# Mutations in a minibinder against a Dyella PDZ domain-containing protein

An exposed β-strand presents a mixed chemical problem: its backbone offers hydrogen bonds in a fixed geometry, while its side chains may differ greatly in size and polarity. At this site on a PDZ domain-containing protein from Dyella, bulky tryptophans lay among serines and acidic residues, near a proline-rich loop.

Target sequence: MRRTLKHLLLAAGLLLPASHALASDWSSWESSDALHWGRGGQSLDLTTDKAGGVRVVQEMPVNLWGLAEGDLILQADGKPVAAVADFLVTLRDHGISPMPLKVRRRGTEQAVLLAPQACAELLEPLPPPIRSD

Starting 72-residue minibinder: SNSPWIPRFGIKSKDVYDKLLKFAERLKKKHPEIEVIADNPKILTVIIKDEKLAKRIHAEMDKEMLRLIAAQ

Here is the predicted structure of the unmutated complex.
Amino acid sequence: MRRTLKHLLLAAGLLLPASHALASDWSSWESSDALHWGRGGQSLDLTTDKAGGVRVVQEMPVNLWGLAEGDLILQADGKPVAAVADFLVTLRDHGISPMPLKVRRRGTEQAVLLAPQACAELLEPLPPPIRSD
Amino acid sequence: SNSPWIPRFGIKSKDVYDKLLKFAERLKKKHPEIEVIADNPKILTVIIKDEKLAKRIHAEMDKEMLRLIAAQ
């Protein structure tokens, strides 16, 4: 019922109020080895890398949610990620809260923290888990 | 890959939803192998086994959705 428009919205209000009010039509597609997500001119494409891990193959804008094109996601929420399906299972189990990622970027491992809003965006197109808990 | 490809579209306007659904049904006549699921009044789902077709169908439906939104 009520939208959460608390302290974060003073900063996010400059960034998001029109998109929340106008939008928020979205499109996506997924398989076990690929994900596309798009909303309001933003987009993210992920694929399973042959050597394991999830590759950020395209994003709009640059640096969306702290990710860079070419990043290889190796862990999410401290759990190894071998394929897009693993990433999505972990994301569903984690839910809408800050989710740490370990990525390899240009040969070095780095931490990226997905904000709760990013997790919520990626979760919205996905069907809910069938299990009740 | 064996897994299907599943475009989904979240649509706020019922008018846009209904028109995009009719567009998807026309695409299904051209490509009888796709499955169109409209059991959620705000989410339109298409299931496609072929990756190339899935990407093409997604692009066509996304473009049509945006056109319908702009025409409101």

All structures and effects on binding came from computation rather than experiment. In the starting model, the binder's first strand paired with the target through backbone hydrogen bonds from Ile6, Arg8 and Gly10 to target Glu30, Ser28 and Trp26, respectively. Its second helix lay against target Asp25, Ser27 and Trp29.

Each variant was made from, and compared with, the reference, meaning the best design up to that point. Residues belong to the binder unless assigned to the target.

## Variant 1: Asp62 to Glu

Changing Asp62 to Glu in the second helix was predicted to weaken binding. The longer acid kept the hydrogen bond to target Ser27, added one to target His36 and packed against both. However, Ile6 lost its backbone bond to target Glu30, and Ser3 and Trp5 each lost a contact, suggesting that the extra reach came at a cost elsewhere.

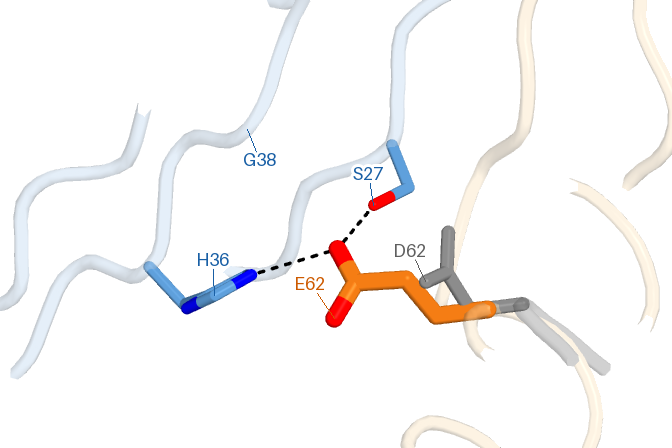
Asp62 to Glu beside target Ser27, His36 and Gly38, with the old side chain gray, the new one orange and target residues blue. Only one of the repeated predictions is pictured each time, with dashes for its possible hydrogen bonds; the discussion ignores those that don't recur across predictions.

## Variant 2: Lys42 to Asn

The loop mutation Lys42 to Asn was computed to be unfavorable. It removed a positive charge, but neither residue touched the target consistently, so the contacts offered no explanation.

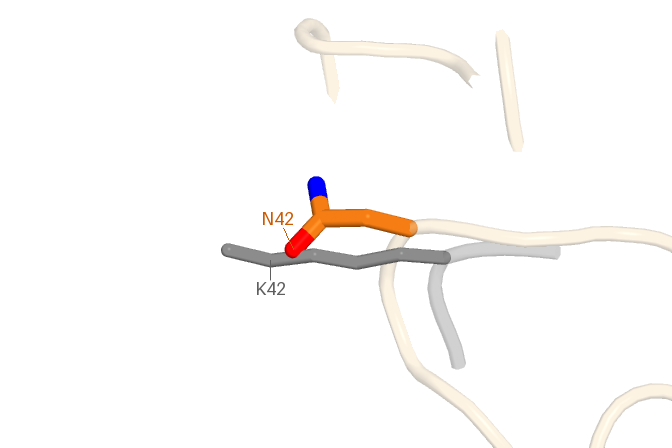
Lys42 to Asn, with no target residue near enough to be drawn.

## Variant 3: Trp5 to Phe, Asn40 to His, His58 to Phe and Ala59 to Lys

Combining Trp5 to Phe, Asn40 to His, His58 to Phe and Ala59 to Lys gave a better predicted binder, which became the reference. In the second helix, His58 had hydrogen-bonded to target Ser27 and rested on target Trp29. Phe58 gave up that bond but packed more broadly, across target Ser27, Ser28, Trp29 and His36.

On the first strand, Phe5 retained contact with target Trp29 and Ser31 but not Ala34, and Arg8 lost its salt bridge to target Glu30. Neither His40 in the loop nor Lys59 in the helix made a lasting contact. Broader aromatic packing may have helped, although no single mutation could be credited.

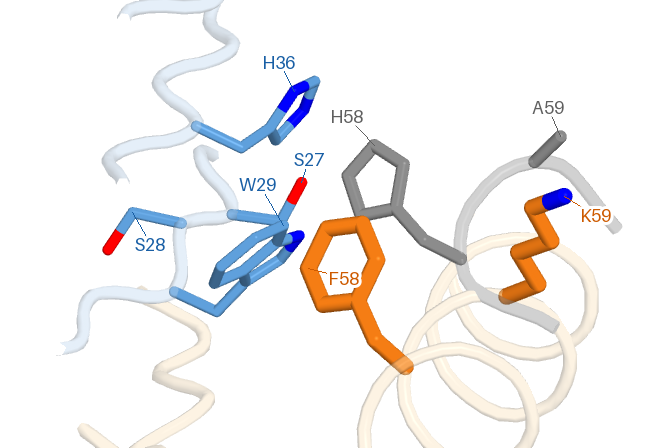
His58 to Phe and Ala59 to Lys, with target Ser27, Ser28, Trp29 and His36.

## Variant 4: Lys42 to Ile

Lys42 to Ile was predicted to diminish binding. In the new reference, this loop lysine leaned on target Leu22, whereas the shorter, branched isoleucine found no stable partner. Greater hydrophobicity alone apparently did not secure contact with the leucine.

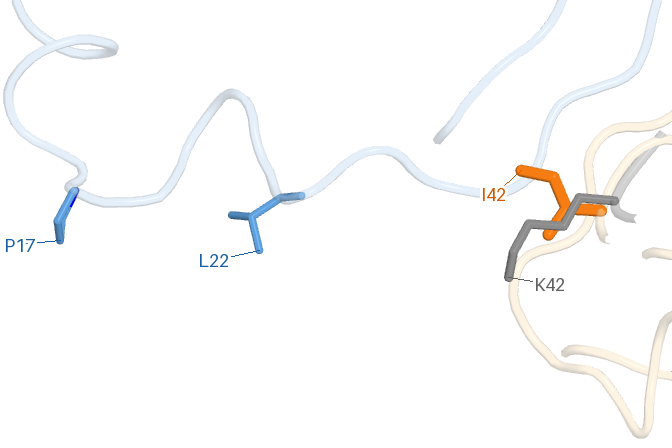
Lys42 to Ile near target Pro17 and Leu22.

## Variant 5: Ser1 to Tyr, Arg8 to Lys, Phe9 to Met and Met65 to Ala

Together, Ser1 to Tyr, Arg8 to Lys, Phe9 to Met and Met65 to Ala were computed to be strongly unfavorable. The variant could not be placed reliably on the target. In the reference, Arg8 had packed against target Trp26 and Pro127, and Phe9 against target Ser27, while terminal Ser1 and helical Met65 only grazed the surface. The two strand mutations were therefore plausible causes, but neither was isolated.

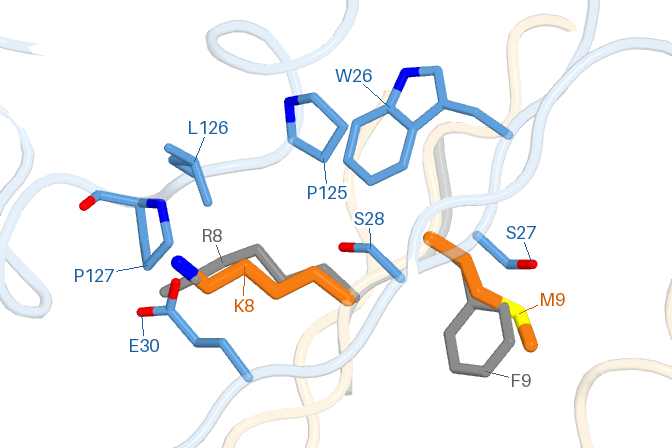
Arg8 to Lys and Phe9 to Met, laid onto the reference pose near target Trp26, Ser27 and Pro127.

## Variant 6: Pro7 to Ala

Pro7 to Ala, in the first strand, was predicted to boost binding greatly and was carried forward. Alanine packed against target Trp29, as proline had. Around it, Arg8 gained a hydrogen bond to the backbone of target Leu126, and Glu51 reached target Ser31 and Ser32. Some contacts disappeared, including the bond from Ile6 to target Glu30. Proline restricts backbone geometry and lacks an amide hydrogen, so its replacement may have let the strand settle more comfortably.

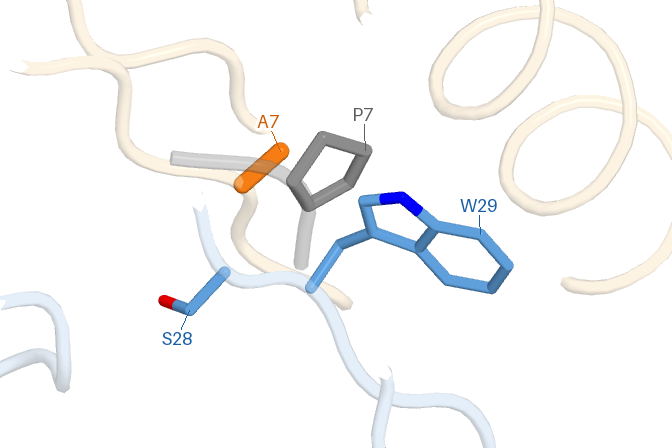
Pro7 to Ala beside target Ser28 and Trp29.

## Variant 7: Asp62 to Glu

On this reference, Asp62 to Glu was predicted to strengthen binding, and it was retained. Glutamate again hydrogen-bonded to target Ser27 and His36, where aspartate reached only the serine, and now also packed against target Trp29. Ile6 regained its backbone bond to target Glu30, although Glu51 lost its contacts. The contrast with variant 1 suggested that the intervening mutations had allowed the interface to accommodate the longer side chain.

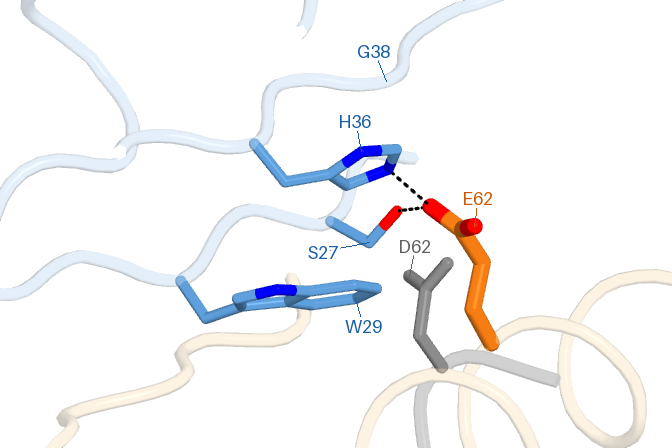
Asp62 to Glu with target Ser27, Trp29, His36 and Gly38.

## Variant 8: Arg8 to Leu

Arg8 to Leu produced a much poorer predicted binder. Leucine preserved the strand's backbone bond to target Ser28 and its packing against target Trp26 and Pro127. It could not replace arginine's hydrogen bonds to the backbone of target Pro125 and Leu126, and Ile6, Pro41 and Lys42 also lost contacts. Arginine probably served a double purpose, supplying a packing surface while its guanidinium group held the proline-rich loop.

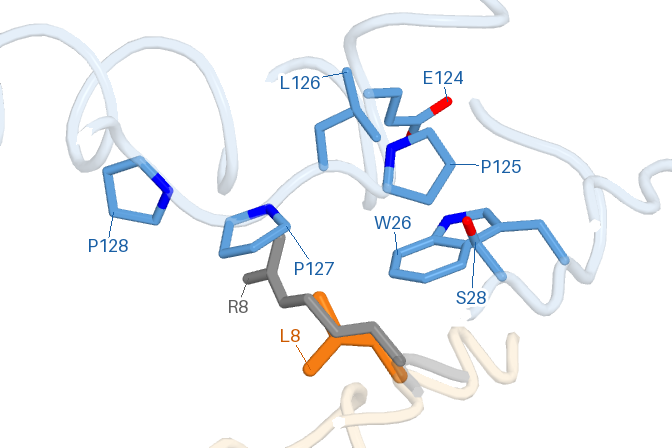
Arg8 to Leu among target Trp26, Ser28 and Glu124 through Pro128.

## Variant 9: Phe9 to Ile

Phe9 to Ile was computed to be highly unfavorable. Both strand residues packed against target Ser27, but with isoleucine present, Met65 also packed there and Glu62 lost its hydrogen bond to that serine. Lys59 lost contact with target Trp29, as did Lys42 with target His20. The flat ring may have supported the arrangement of strand and helix in a way that a β-branched side chain could not.

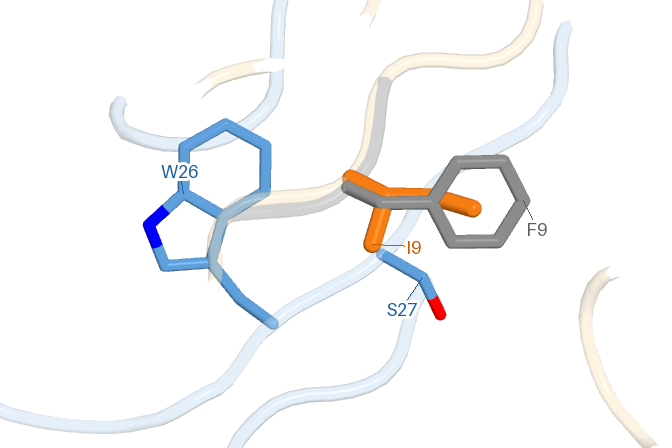
Phe9 to Ile beside target Trp26 and Ser27.

## Variant 10: Phe5 to Leu, Arg8 to Lys, Phe9 to Pro and Ile43 to Val

The combination of Phe5 to Leu, Arg8 to Lys, Phe9 to Pro and Ile43 to Val was predicted to weaken binding severely. No dependable bound arrangement emerged. All four original strand residues had touched the target, with Arg8 and Ile43 sharing target Trp26. Proline may have distorted the pairing strand, and lysine lacks arginine's spread of hydrogen-bond donors, but the individual effects could not be separated.

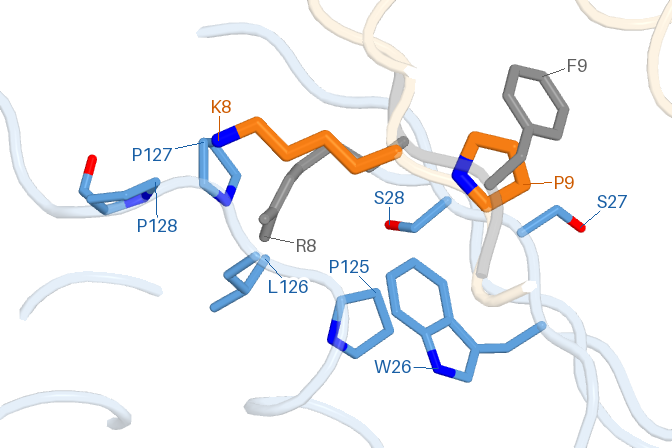
Arg8 to Lys and Phe9 to Pro, superimposed on the reference pose with target Trp26 through Ser28 and Pro125 through Pro128.

## Variant 11: Ile43 to Gln

Ile43 to Gln, in the third strand, yielded a poorer predicted binder. Glutamine still met target Trp26, but neighboring Pro41 and Lys42 no longer packed against the target loop containing His20 and Leu22. A polar amide was perhaps less suited than a branched hydrocarbon to covering the indole ring.

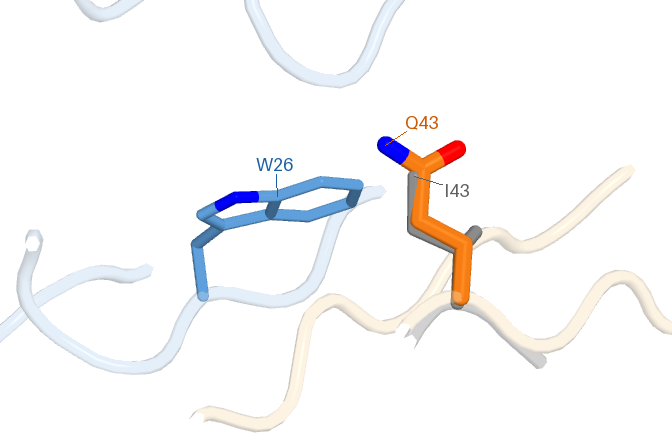
Ile43 to Gln against target Trp26.

## Variant 12: Phe9 to Trp, Glu62 to Arg, Met65 to Pro and Ile69 to Arg

Introducing Phe9 to Trp, Glu62 to Arg, Met65 to Pro and Ile69 to Arg was predicted to diminish binding sharply. The binder adopted a different pose. Trp9 packed against target Ser27 and Trp29, but position 62 lost its hydrogen bonds and only brushed target Thr47 and Val57. Position 65 remained marginal, and position 69 moved from target Asp25 to target Met60. A proline within the second helix and two added positive charges could each have contributed.

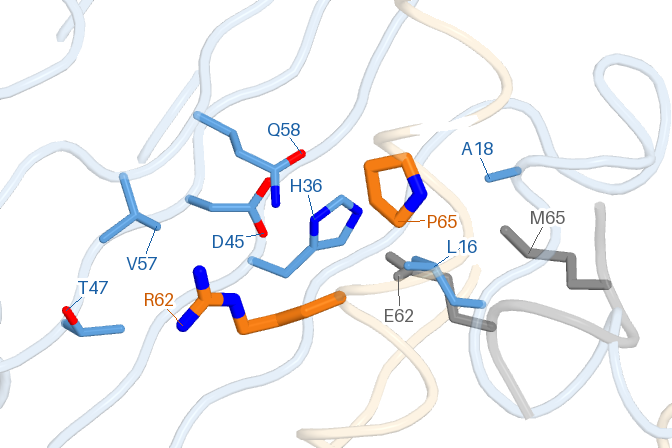
Glu62 to Arg and Met65 to Pro, with the reference laid onto the variant's pose near target Ala18, His36, Thr47 and Val57.

## Variant 13: Glu62 to Arg

Alone, Glu62 to Arg was computed to be unfavorable. Arginine still hydrogen-bonded to target Ser27 and reached the backbone of target Ser27 and His36, but it packed only against target Trp29. The bond from Ile6 to target Glu30 was also lost. The longer, positive side chain appeared to fit less closely despite finding polar partners.

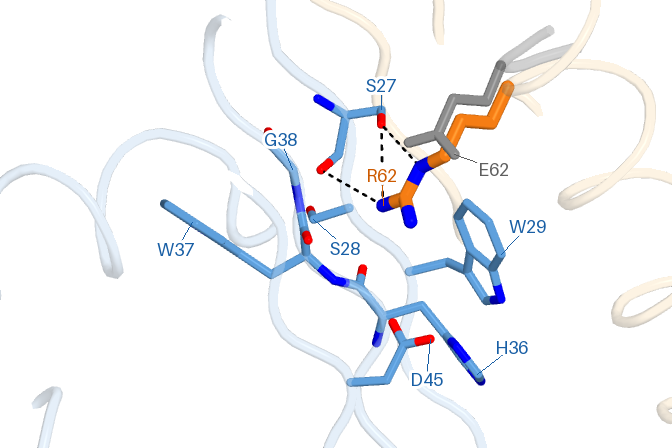
Glu62 to Arg with nearby target residues, including Ser27, Trp29 and His36.

## Variant 14: Pro41 to Arg

Pro41 to Arg was predicted to weaken binding. Proline had rested against target His20, whereas arginine made no persistent contact, and Lys42 lost its packing against target His20 and Leu22. The cost may have come from greater loop flexibility or the added charge, and not necessarily from those lost contacts.

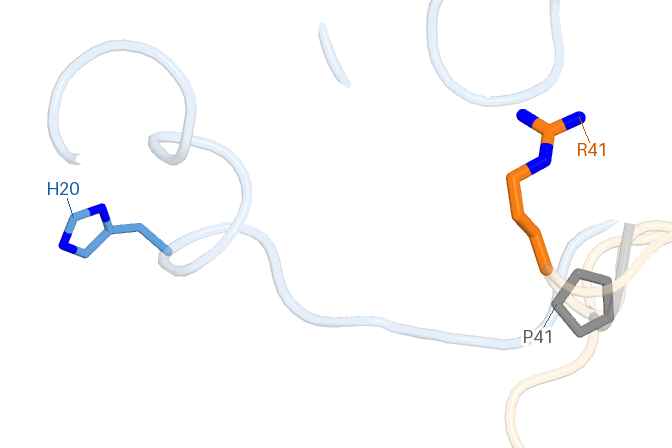
Pro41 to Arg near target His20.

## Variant 15: Lys42 to Asn

Lys42 to Asn left predicted binding essentially unchanged, and the reference was kept. Lysine had packed against target His20 and Leu22, while asparagine only skimmed the leucine, and Pro41 also lost contact with target His20. These loop contacts therefore seemed to contribute little by themselves.

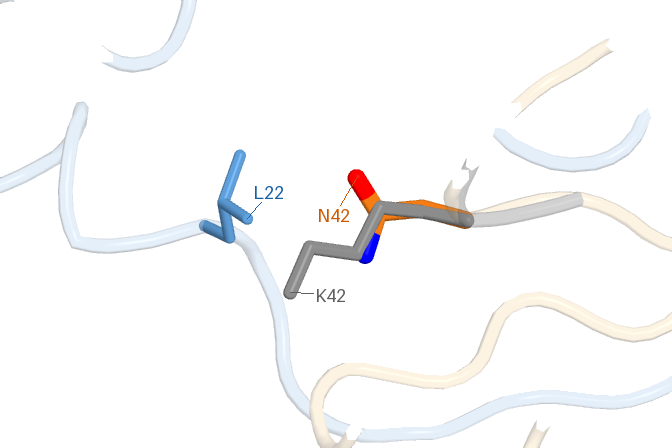
Lys42 to Asn near target Leu22, with the reference laid onto the variant's pose.

## Variant 16: Glu62 to His

Glu62 to His made a far poorer predicted binder. Histidine kept a hydrogen bond to target Ser27 but lost the one to target His36, along with glutamate's packing. Lys59 also lost contact with target Trp29. A rigid, largely neutral ring was probably unable to bridge the site as the carboxylate had.

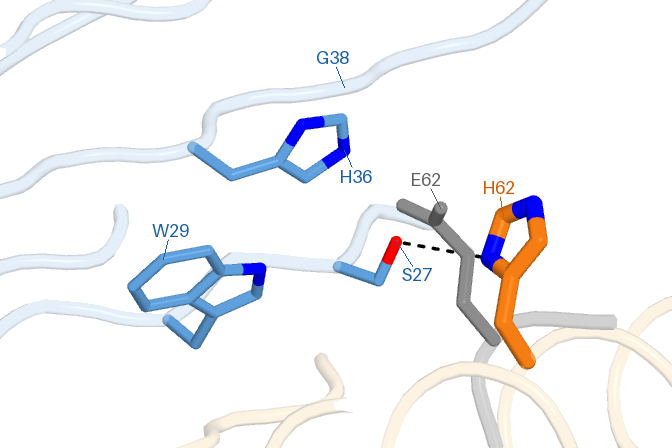
Glu62 to His with target Ser27, Trp29, His36 and Gly38.

## The final design and the target's preferences

Variant 7 was the best design overall and a far better predicted binder than the start. It carried Trp5 to Phe, Pro7 to Ala, Asn40 to His, His58 to Phe, Ala59 to Lys and Asp62 to Glu.

Final sequence: SNSPFIARFGIKSKDVYDKLLKFAERLKKKHPEIEVIADHPKILTVIIKDEKLAKRIFKEMEKEMLRLIAAQ

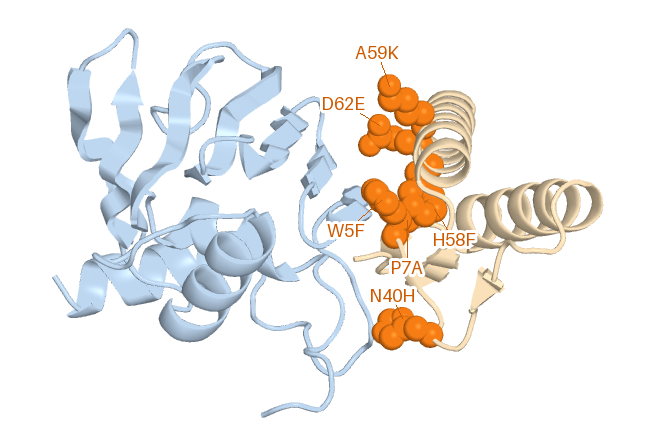
The final complex, with the target pale blue, the binder pale orange and side chains that differ from the start as orange spheres.

The predictions favored a binder strand paired with target Trp26 through Glu30, with alanine rather than proline at position 7. They favored arginine at 8, to cover target Trp26 and hydrogen-bond to the proline-rich loop, phenylalanine at 9 over target Ser27, and nonpolar isoleucine at 43 against target Trp26. In the second helix, Phe58 and Lys59 packed against target Trp29, although they were introduced only as part of a group. Glutamate at 62, bridging target Ser27 and His36, was preferred only once the other retained mutations were present.

The predictions argued against leucine at 8, isoleucine at 9, glutamine at 43, and histidine or arginine at 62. Combinations that put proline into the pairing strand or second helix also fared badly, and no mutation tried in the loop improved on Pro41 or Lys42.